Mutating an antibody Fv against a DsrE/DsrF-like protein

The starting design is an antibody Fv modelled against a DsrE/DsrF-like family protein from Litorivicinus lipolyticus, lying across a helical surface and the neighbouring strands. All structures and binding outcomes here are computed predictions, with no measurements behind them.

Target: MIALVISAPWWERSATKAGLDLAMTLASFDLPFELFIQGQACAMQNRNAPKGHPAKALSSLALYGKSAWFTDTPGDWIEGATLVTAADMNARIRACTQVIRL

Starting design: VH: QVQLVQSGAEVKKPGASVKVSCKASGYSFLFLMIHWVRQAPGQRLEWMGWILPIINYPRYSQKFQDRVTITRDTSTTTAYMELSSLRSEDTAVYYCALQPLGFLEHALNIWGQGTMVTVSS VL: DIVMTQSPDSLAVSLGERATINCKSSQSVLLPFFNQDFLAWYQQKPGQPPNLLIYWASTRESGVPDRFSGSGSGTDFTLTISSLQAEDVAVYYCHQMHYRPATFGGGTKVEIK

In silico complex, binder last:
Amino acid sequence: MIALVISAPWWERSATKAGLDLAMTLASFDLPFELFIQGQACAMQNRNAPKGHPAKALSSLALYGKSAWFTDTPGDWIEGATLVTAADMNARIRACTQVIRL
Amino acid sequence: QVQLVQSGAEVKKPGASVKVSCKASGYSFLFLMIHWVRQAPGQRLEWMGWILPIINYPRYSQKFQDRVTITRDTSTTTAYMELSSLRSEDTAVYYCALQPLGFLEHALNIWGQGTMVTVSS
Amino acid sequence: DIVMTQSPDSLAVSLGERATINCKSSQSVLLPFFNQDFLAWYQQKPGQPPNLLIYWASTRESGVPDRFSGSGSGTDFTLTISSLQAEDVAVYYCHQMHYRPATFGGGTKVEIK
Repeated sequence: MIALVISAPWWERSATKAGLDLAMTLASFDLPFELFIQGQACAMQNRNAPKGHPAKALSSLALYGKSAWFTDTPGDWIEGATLVTAADMNARIRACTQVIRL
Repeated sequence: QVQLVQSGAEVKKPGASVKVSCKASGYSFLFLMIHWVRQAPGQRLEWMGWILPIINYPRYSQKFQDRVTITRDTSTTTAYMELSSLRSEDTAVYYCALQPLGFLEHALNIWGQGTMVTVSS
Repeated sequence: DIVMTQSPDSLAVSLGERATINCKSSQSVLLPFFNQDFLAWYQQKPGQPPNLLIYWASTRESGVPDRFSGSGSGTDFTLTISSLQAEDVAVYYCHQMHYRPATFGGGTKVEIK
């Protein structure tokens, strides 16, 4: 199980784009992974995001069967965000065999 | 610009192995998928497998999975394809091709120059 | 596996005339949410690697001449060369990457009549 952890602020688009591109690639090839969105990256889950916002790319993961991910920050997020504690997130990440942090 | 440069032509005997290299330059190696595709003389293109270098995760076509190993070296930005137990019908040009990561990048837009592998008895 | 079937296997066309190549997939390669078909066309000249011409069924890759156009949706696709030039003599392949394994059509050889 691969853990993909996205924590870079979305307004610094290069790191967020790389993370989303990787998530889309993993999902499109049916590669098993868990997605964790934490820290300043949580803003990309914004339900009221305008066109072109990273939330649109994130929501499209469901087209490839990736309908849920974990976040450590409460908010009015798009469908698929599962709120967990920081301790629970860390435990889930430790259970993965490979961790990619962006 | 982005380039994929492959190792040179090889002549092998049946039962041997061959390892073809594919060096990527001018692009971030970790944010690519590297595909391997072969073409026997006068034949169609045949997909062999791919690797996702960032997670070191290869996948193989069912036809080749028992004989092919795809690896990478991130420090040299190089992918490798090794085909074992060579047969005469493995005589082909072997290509690497890149696919950028992302939802909208579903084409092989950069190809290596090809490596001719000849298997002769 | 998705089977990609091209027709014809070879095609002879006079210079300046239209060439038409068909590709049929055994399953739809359309993503309805994006209204995009994940189908590409490649040109391969003798002794060279394939060159990407068209992606998403109808979008020309940068640097590809306007005489190349792609059309179709779902399972039936067409590559059209509106006015054949001498440098267009090649084998043309359709290719899908929506489903695994990614599969190529059998190719269509285009020649000058």

Binder residues carry HC (heavy chain) or LC (light chain) and are numbered sequentially along each chain. CDR-H1 and CDR-H3 rest on the helix spanning target K17 to F29, while CDR-H2 reaches target F29, L31 and the strand residues I2, Q98 and I100. CDR-L1 touches target L63, and CDR-L3 meets target F29 and D30. Each round mutates the current lead, the best design so far, and is compared with it.

1. The first round combines HC L104E with LC R100K. HC L104 has no steady contact, while LC R100 lies against target F29 and forms a salt bridge with D30. The pair is predicted to stabilize the complex and is carried forward. HC E104 pairs with target K17, and LC K100 trades the D30 bridge for a hydrogen bond to the F29 backbone. Either new polar contact could explain the gain.

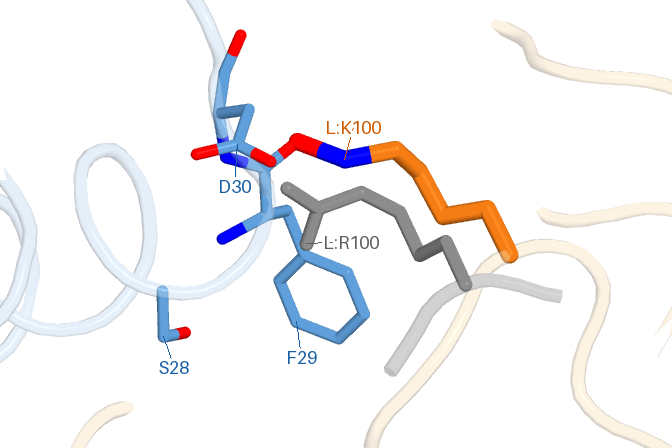
LC R100K near target S28, F29 and D30, with the old side chain in gray, the new one in orange and the target in blue. Dashes in these pictures mark polar contacts in a single prediction; the text follows the consensus of the predictions, so the two can differ.

2. HC F103Q replaces a ring resting on target M24 and S28, and LC K100W replaces the lysine bonded to the target F29 backbone. This variant ranks lower. No reliable pose emerges, so lost ring packing and crowding by tryptophan are only possible causes.

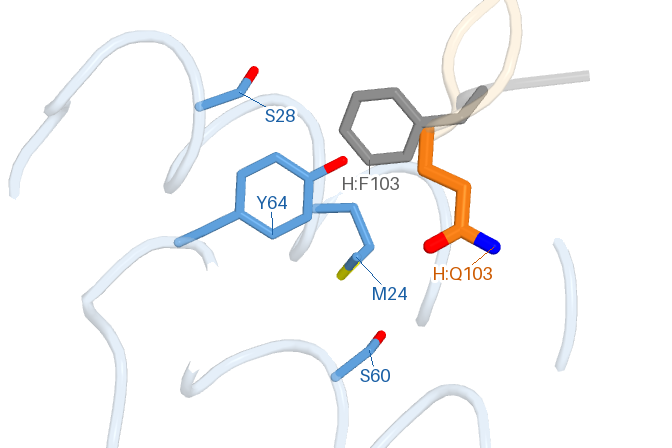
HC F103Q with target M24, S28, S60 and Y64.

3. CDR-H2 takes HC W50L, I54L and I55Y. HC W50 contacts target F29, HC I54 contacts target L22, I100 and the Q98 backbone, and HC I55 covers target I2, Q98 and I100. The set underperforms in silico. The pose shifts, bringing HC L50 and Y55 against target L31 while contacts with target A18, L22 and I100 disappear. The reshaped loop seems to gain around target F29 and L31 at the expense of its original seat.

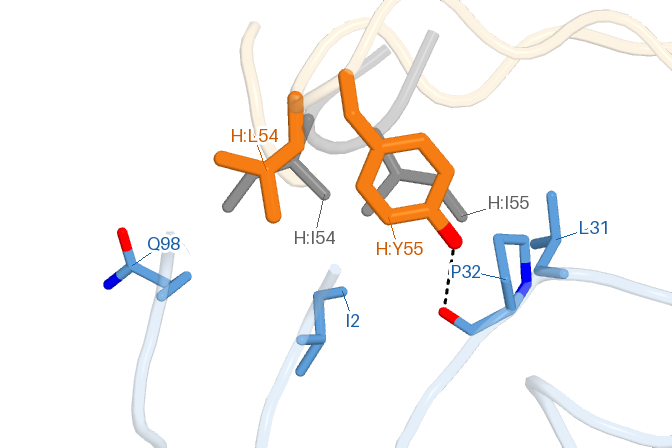
HC I55Y and I54L with target I2, L31, P32 and Q98, the old binder overlaid on the new pose.

4. HC F103Y adds a hydroxyl to the ring on target M24 and S28, and LC F33L shrinks a residue touching target S60, L63 and Y64. The ranking is essentially unchanged, and the lead stays. HC Y103 packs against target M24 and Y64 and hydrogen-bonds to S28, while LC L33 keeps S60 and L63. Both sites appear to accept conservative changes.

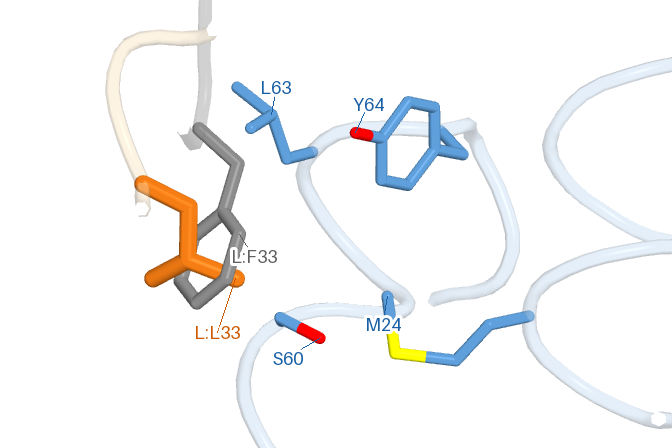
LC F33L with target M24, S60, L63 and Y64.

5. This round makes HC F31R, N56L and F103V with LC M97A. HC F31 lies on target A18 and L102, HC F103 on target M24 and S28, and the other two make no steady contact. The combination is expected to hurt. HC R31 only grazes the target, HC V103 keeps just M24, and the salt bridge to target K17 is lost. Removing both rings probably costs nonpolar packing.

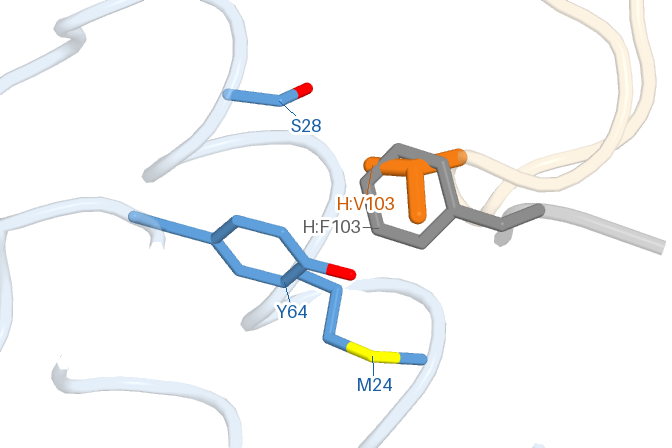
HC F103V with target M24, S28 and Y64.

6. HC E104N removes the charge paired with target K17, and LC F33E puts an acid in place of the ring on target S60, L63 and Y64. The variant performs about as well as the current lead in silico and is not adopted. HC N104 loses touch with the target, and LC E33 keeps only L63. Neither the bridge nor the ring appears essential in this design.

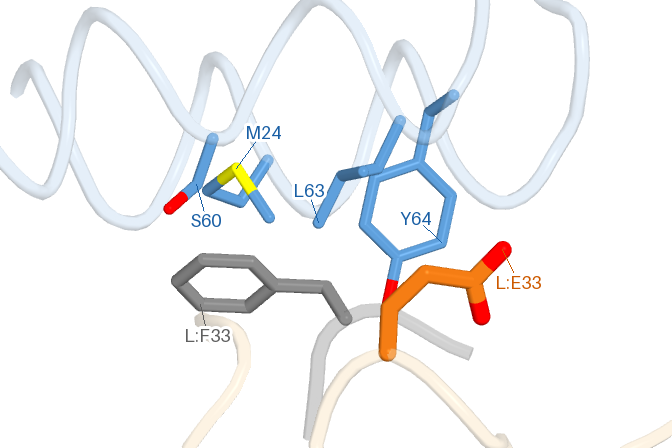
LC F33E with target M24, S60, L63 and Y64.

7. HC F31I, L101P and E104I alter the residues on target A18 and L102, on D21, L22 and T25, and on K17, respectively. They are predicted to destabilize the complex greatly, and the model cannot place the binder reliably. Proline may distort CDR-H3 where it meets the helix, though its effect is not isolated.

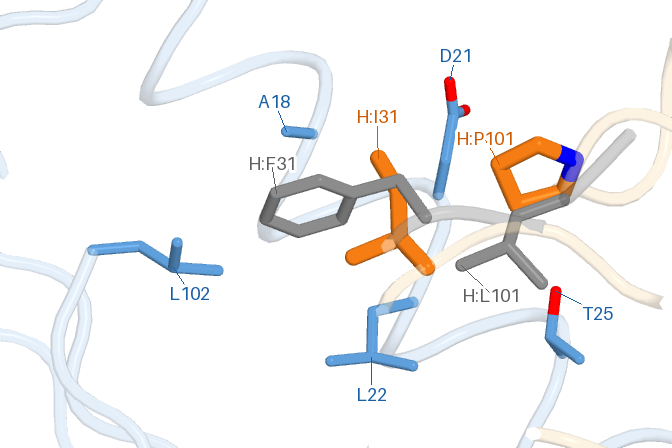
HC L101P and F31I with target A18, D21, L22, T25 and L102.

8. HC M33V shortens a contact with target F29. It comes with LC L31S and F33L, at positions touching target Y64 and, for LC F33, also S60 and L63. The result ranks level with the current lead, which is retained. HC V33 still reaches target F29 and LC L33 holds S60 and Y64, although LC S31 only brushes Y64. Smaller side chains seem sufficient here.

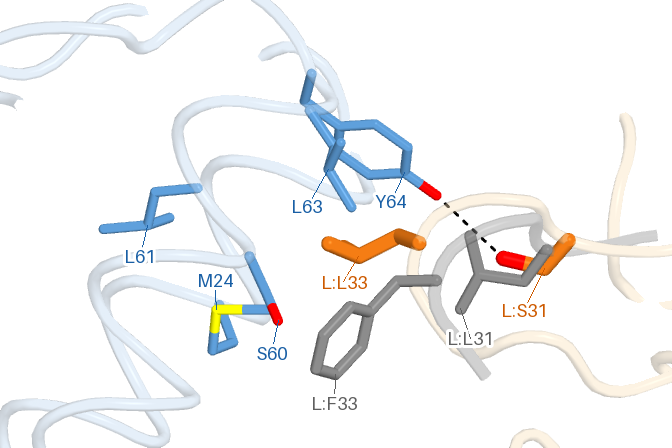
LC F33L and L31S with target M24, S60, L61, L63 and Y64.

9. HC I55Y, L101W and F103W enlarge the residues on the target strands, on target D21, L22 and T25, and on target M24 and S28. LC F34K replaces another contact with target M24. The variant ranks far lower. Its pose is uncertain, but the larger rings may not fit, and lysine is a poor chemical match for methionine.

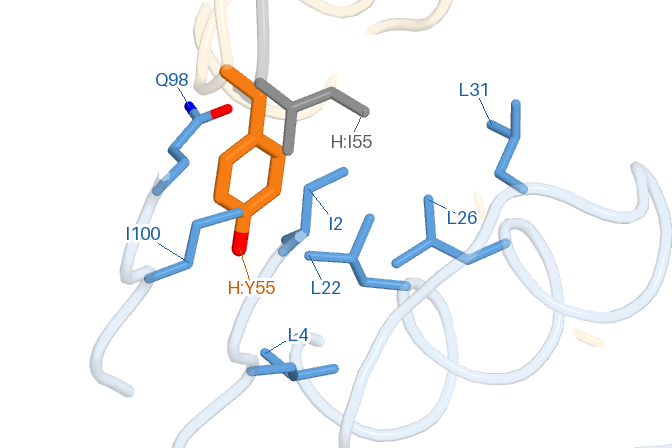
HC I55Y with target I2, L22, L26, Q98 and I100, the variant overlaid on the earlier pose.

10. HC L52I changes a residue that grazes target L22 and L26, and HC I55K changes the one covering target I2, Q98 and I100. Together they are expected to hurt severely. No dependable pose results. A charge on the largely nonpolar strand patch is the likelier cause.

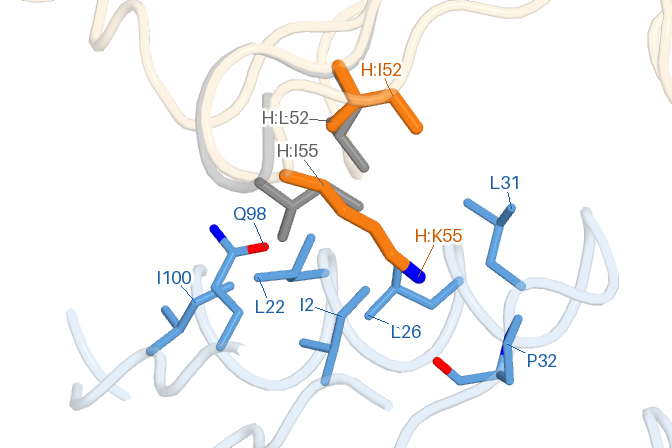
HC I55K and L52I with target I2, L22, L26, Q98 and I100, the variant overlaid on the earlier pose.

11. HC G102N and H106F accompany LC F33L. HC G102 hydrogen-bonds to target T25 through its backbone, HC H106 has no steady contact, and LC F33 touches target S60, L63 and Y64. This design outperforms the current lead in silico and replaces it. HC F106 now packs against target T25, HC F103 gains D21, and LC L33 sits among M24, A27, S60 and Y64. HC N102 only skims target K17 and D21. The added packing plausibly outweighs the loss of the K17 bridge and of the LC L31 contact with target Y64.

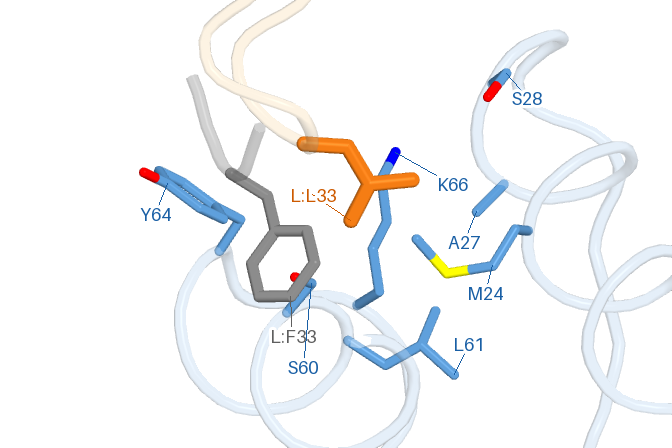
LC F33L with target M24, A27, S60, L61 and Y64, the old binder overlaid on the new pose.

12. Next come HC F31M, at the contact with target A18, HC A107K, at a position without steady contact, and LC P32R, where proline grazes target Y64. The trio ranks higher and becomes the current lead. HC M31 keeps target A18, LC R32 lies against Y64, and both HC F106 and LC L33 gain S28. Closer packing may account for the improvement, and the contacts reveal no role for HC K107.

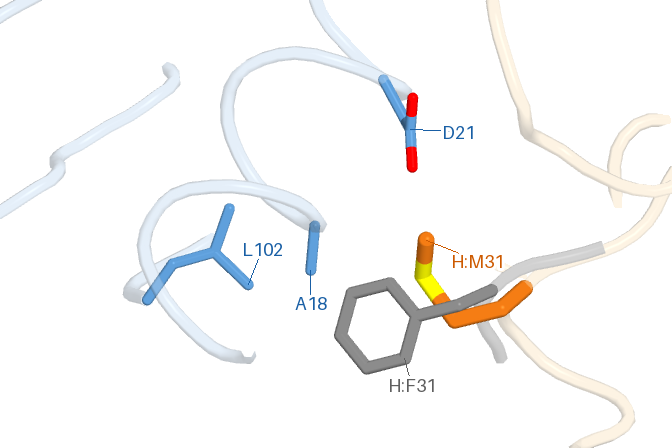
HC F31M with target A18, D21 and L102.

13. HC N102Y and LC L31Y alter light contacts with target K17 and D21 and with target S28, respectively. HC F106E replaces the ring on target T25 and S28, and LC L33T replaces the leucine among target M24, A27, S28, S60 and Y64. The variant underperforms by a wide margin in silico and cannot be placed with confidence. Making two packed residues polar may be responsible, as may the added bulk.

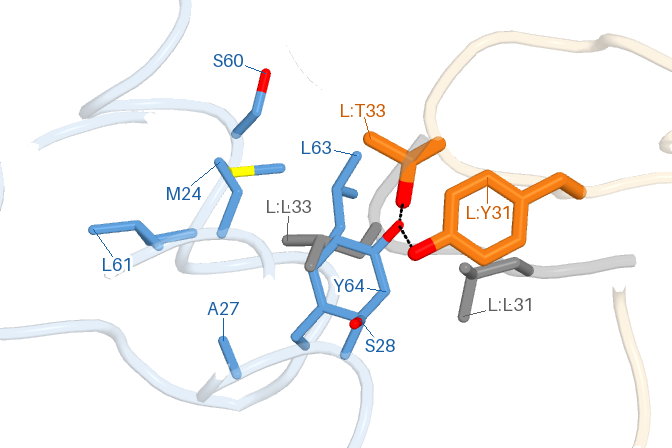
LC L33T and L31Y with target M24, A27, S28, S60 and Y64.

14. HC L101I changes a contact with target T25, and HC F103Y modifies the ring now on target L20, D21, M24 and A57. The pair is expected neither to help nor to hurt, so the lead stands. HC I101 touches target D21 and L22, while HC Y103 keeps most of the packing and the backbone hydrogen bond to D21. Similar shapes apparently serve equally well.

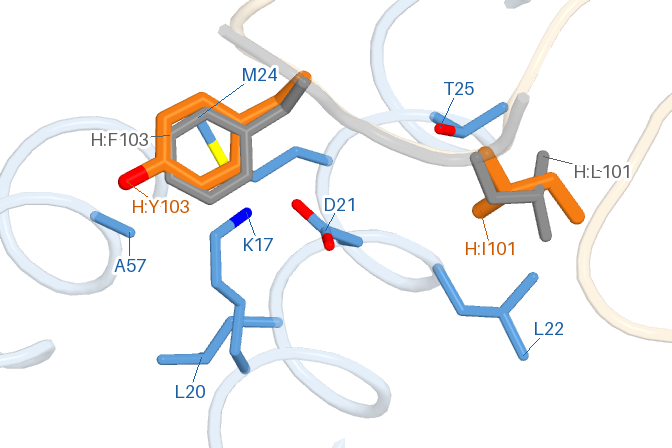
HC F103Y and L101I with target L20, D21, L22, M24, T25 and A57.

15. HC I55Q is paired with LC H98L. The isoleucine covers target I2, Q98 and I100 and makes a backbone hydrogen bond to Q98, while the histidine just reaches target S28. A large destabilization is predicted, with no trustworthy pose. As in round 10, a polar side chain may suit the strands poorly, although LC L98 could contribute.

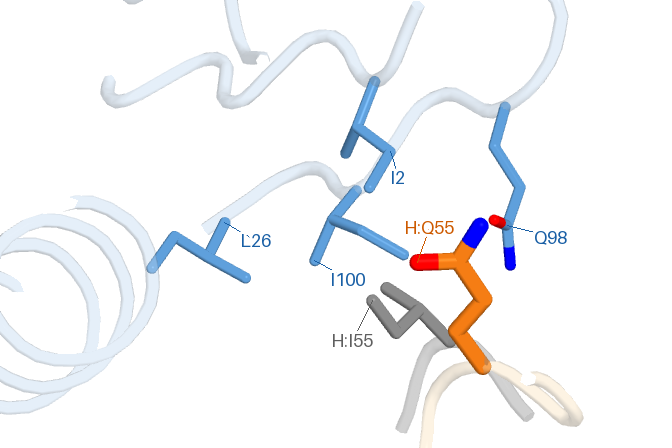
HC I55Q with target I2, L26, Q98 and I100, the variant overlaid on the earlier pose.

16. HC I55V, Y57F and L101T alter contacts with the target strands, target L31 and target T25, respectively, and LC L31I alters a faint one with target S28. The design ranks much lower. HC V55 retains only target I2, HC T101 hardly reaches the helix, and HC M31 and F106 lose their contacts, although HC F57 adds target P32. The smaller residues at HC 55 and 101 probably loosen the fit.

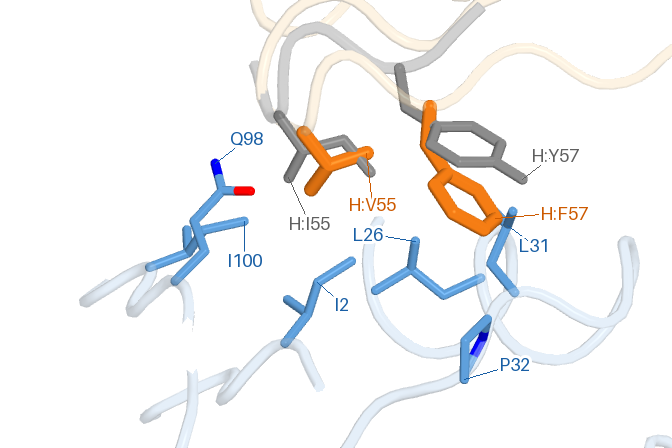
HC I55V and Y57F with target I2, L31, P32, Q98 and I100.

17. This round makes HC M33V, L52I, L101I and L108I. HC M33 touches target F29, HC L52 grazes target L22 and L26, HC L101 touches target T25, and HC L108 has no steady contact. The set is predicted to stabilize the complex and is kept. HC V33 and I52 both meet target F29, HC I101 spans D21, L22 and T25, and the HC E104 bridge to K17 returns. These branched side chains may fit the helix better in combination. The tolerance of HC L52I here also points to HC I55K as the problem in round 10.

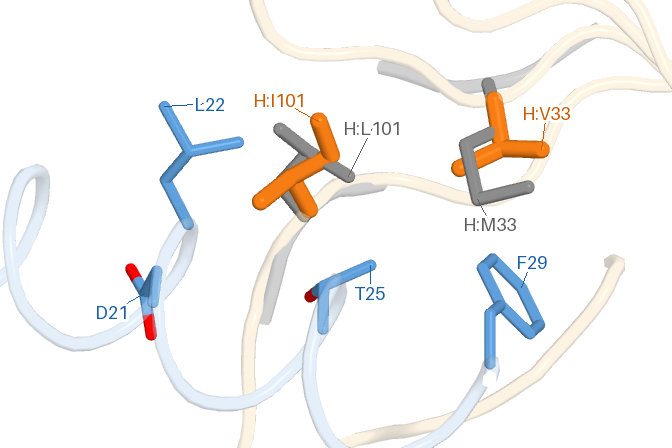
HC L101I and M33V with target D21, L22, T25 and F29.

The round 17 design is the best overall. It ranks far above the start, has a confidently predicted interface, and carries the mutations of rounds 1, 11, 12 and 17.

Final design: VH: QVQLVQSGAEVKKPGASVKVSCKASGYSFLMLVIHWVRQAPGQRLEWMGWIIPIINYPRYSQKFQDRVTITRDTSTTTAYMELSSLRSEDTAVYYCALQPINFEEFKINIWGQGTMVTVSS VL: DIVMTQSPDSLAVSLGERATINCKSSQSVLLRLFNQDFLAWYQQKPGQPPNLLIYWASTRESGVPDRFSGSGSGTDFTLTISSLQAEDVAVYYCHQMHYKPATFGGGTKVEIK

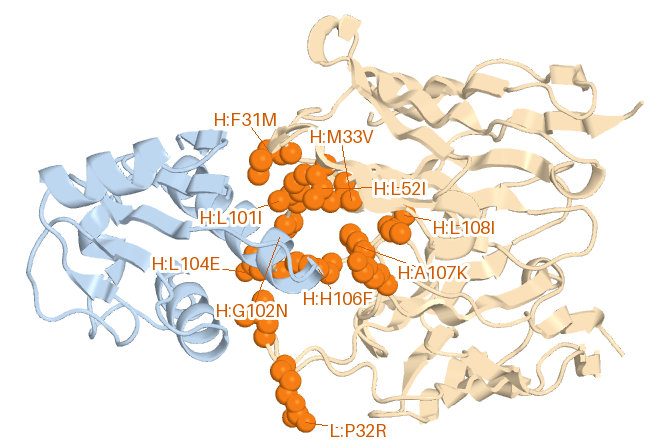
The final complex, with the target in pale blue, the binder in pale orange and side chains that differ from the start as orange spheres.

The predictions favor a mainly nonpolar binding surface along the target helix from K17 to F29. This means leucine or isoleucine at HC 101 over target D21, L22 and T25, phenylalanine or tyrosine at HC 103 by target M24, and phenylalanine at HC 106 on target T25 and S28. HC V33, W50 and I52 surround target F29, and LC L33 reaches from target M24 and A27 to S60, L61 and Y64. At the strands, the predictions favor keeping HC I54 and I55 against target I100, with the latter also covering I2 and Q98. HC N102 and E104 offer polar partners to target K17, though the salt bridge appears optional.

Every variant that replaces HC I55, whether with tyrosine, lysine, glutamine or valine, ranks lower. The predictions also disfavor designs with proline, tryptophan or threonine at HC 101, with glutamine, valine or tryptophan at HC 103, or with polar residues at both HC 106 and LC 33. Each of these came with other mutations, so the preferences are inferred from patterns across rounds.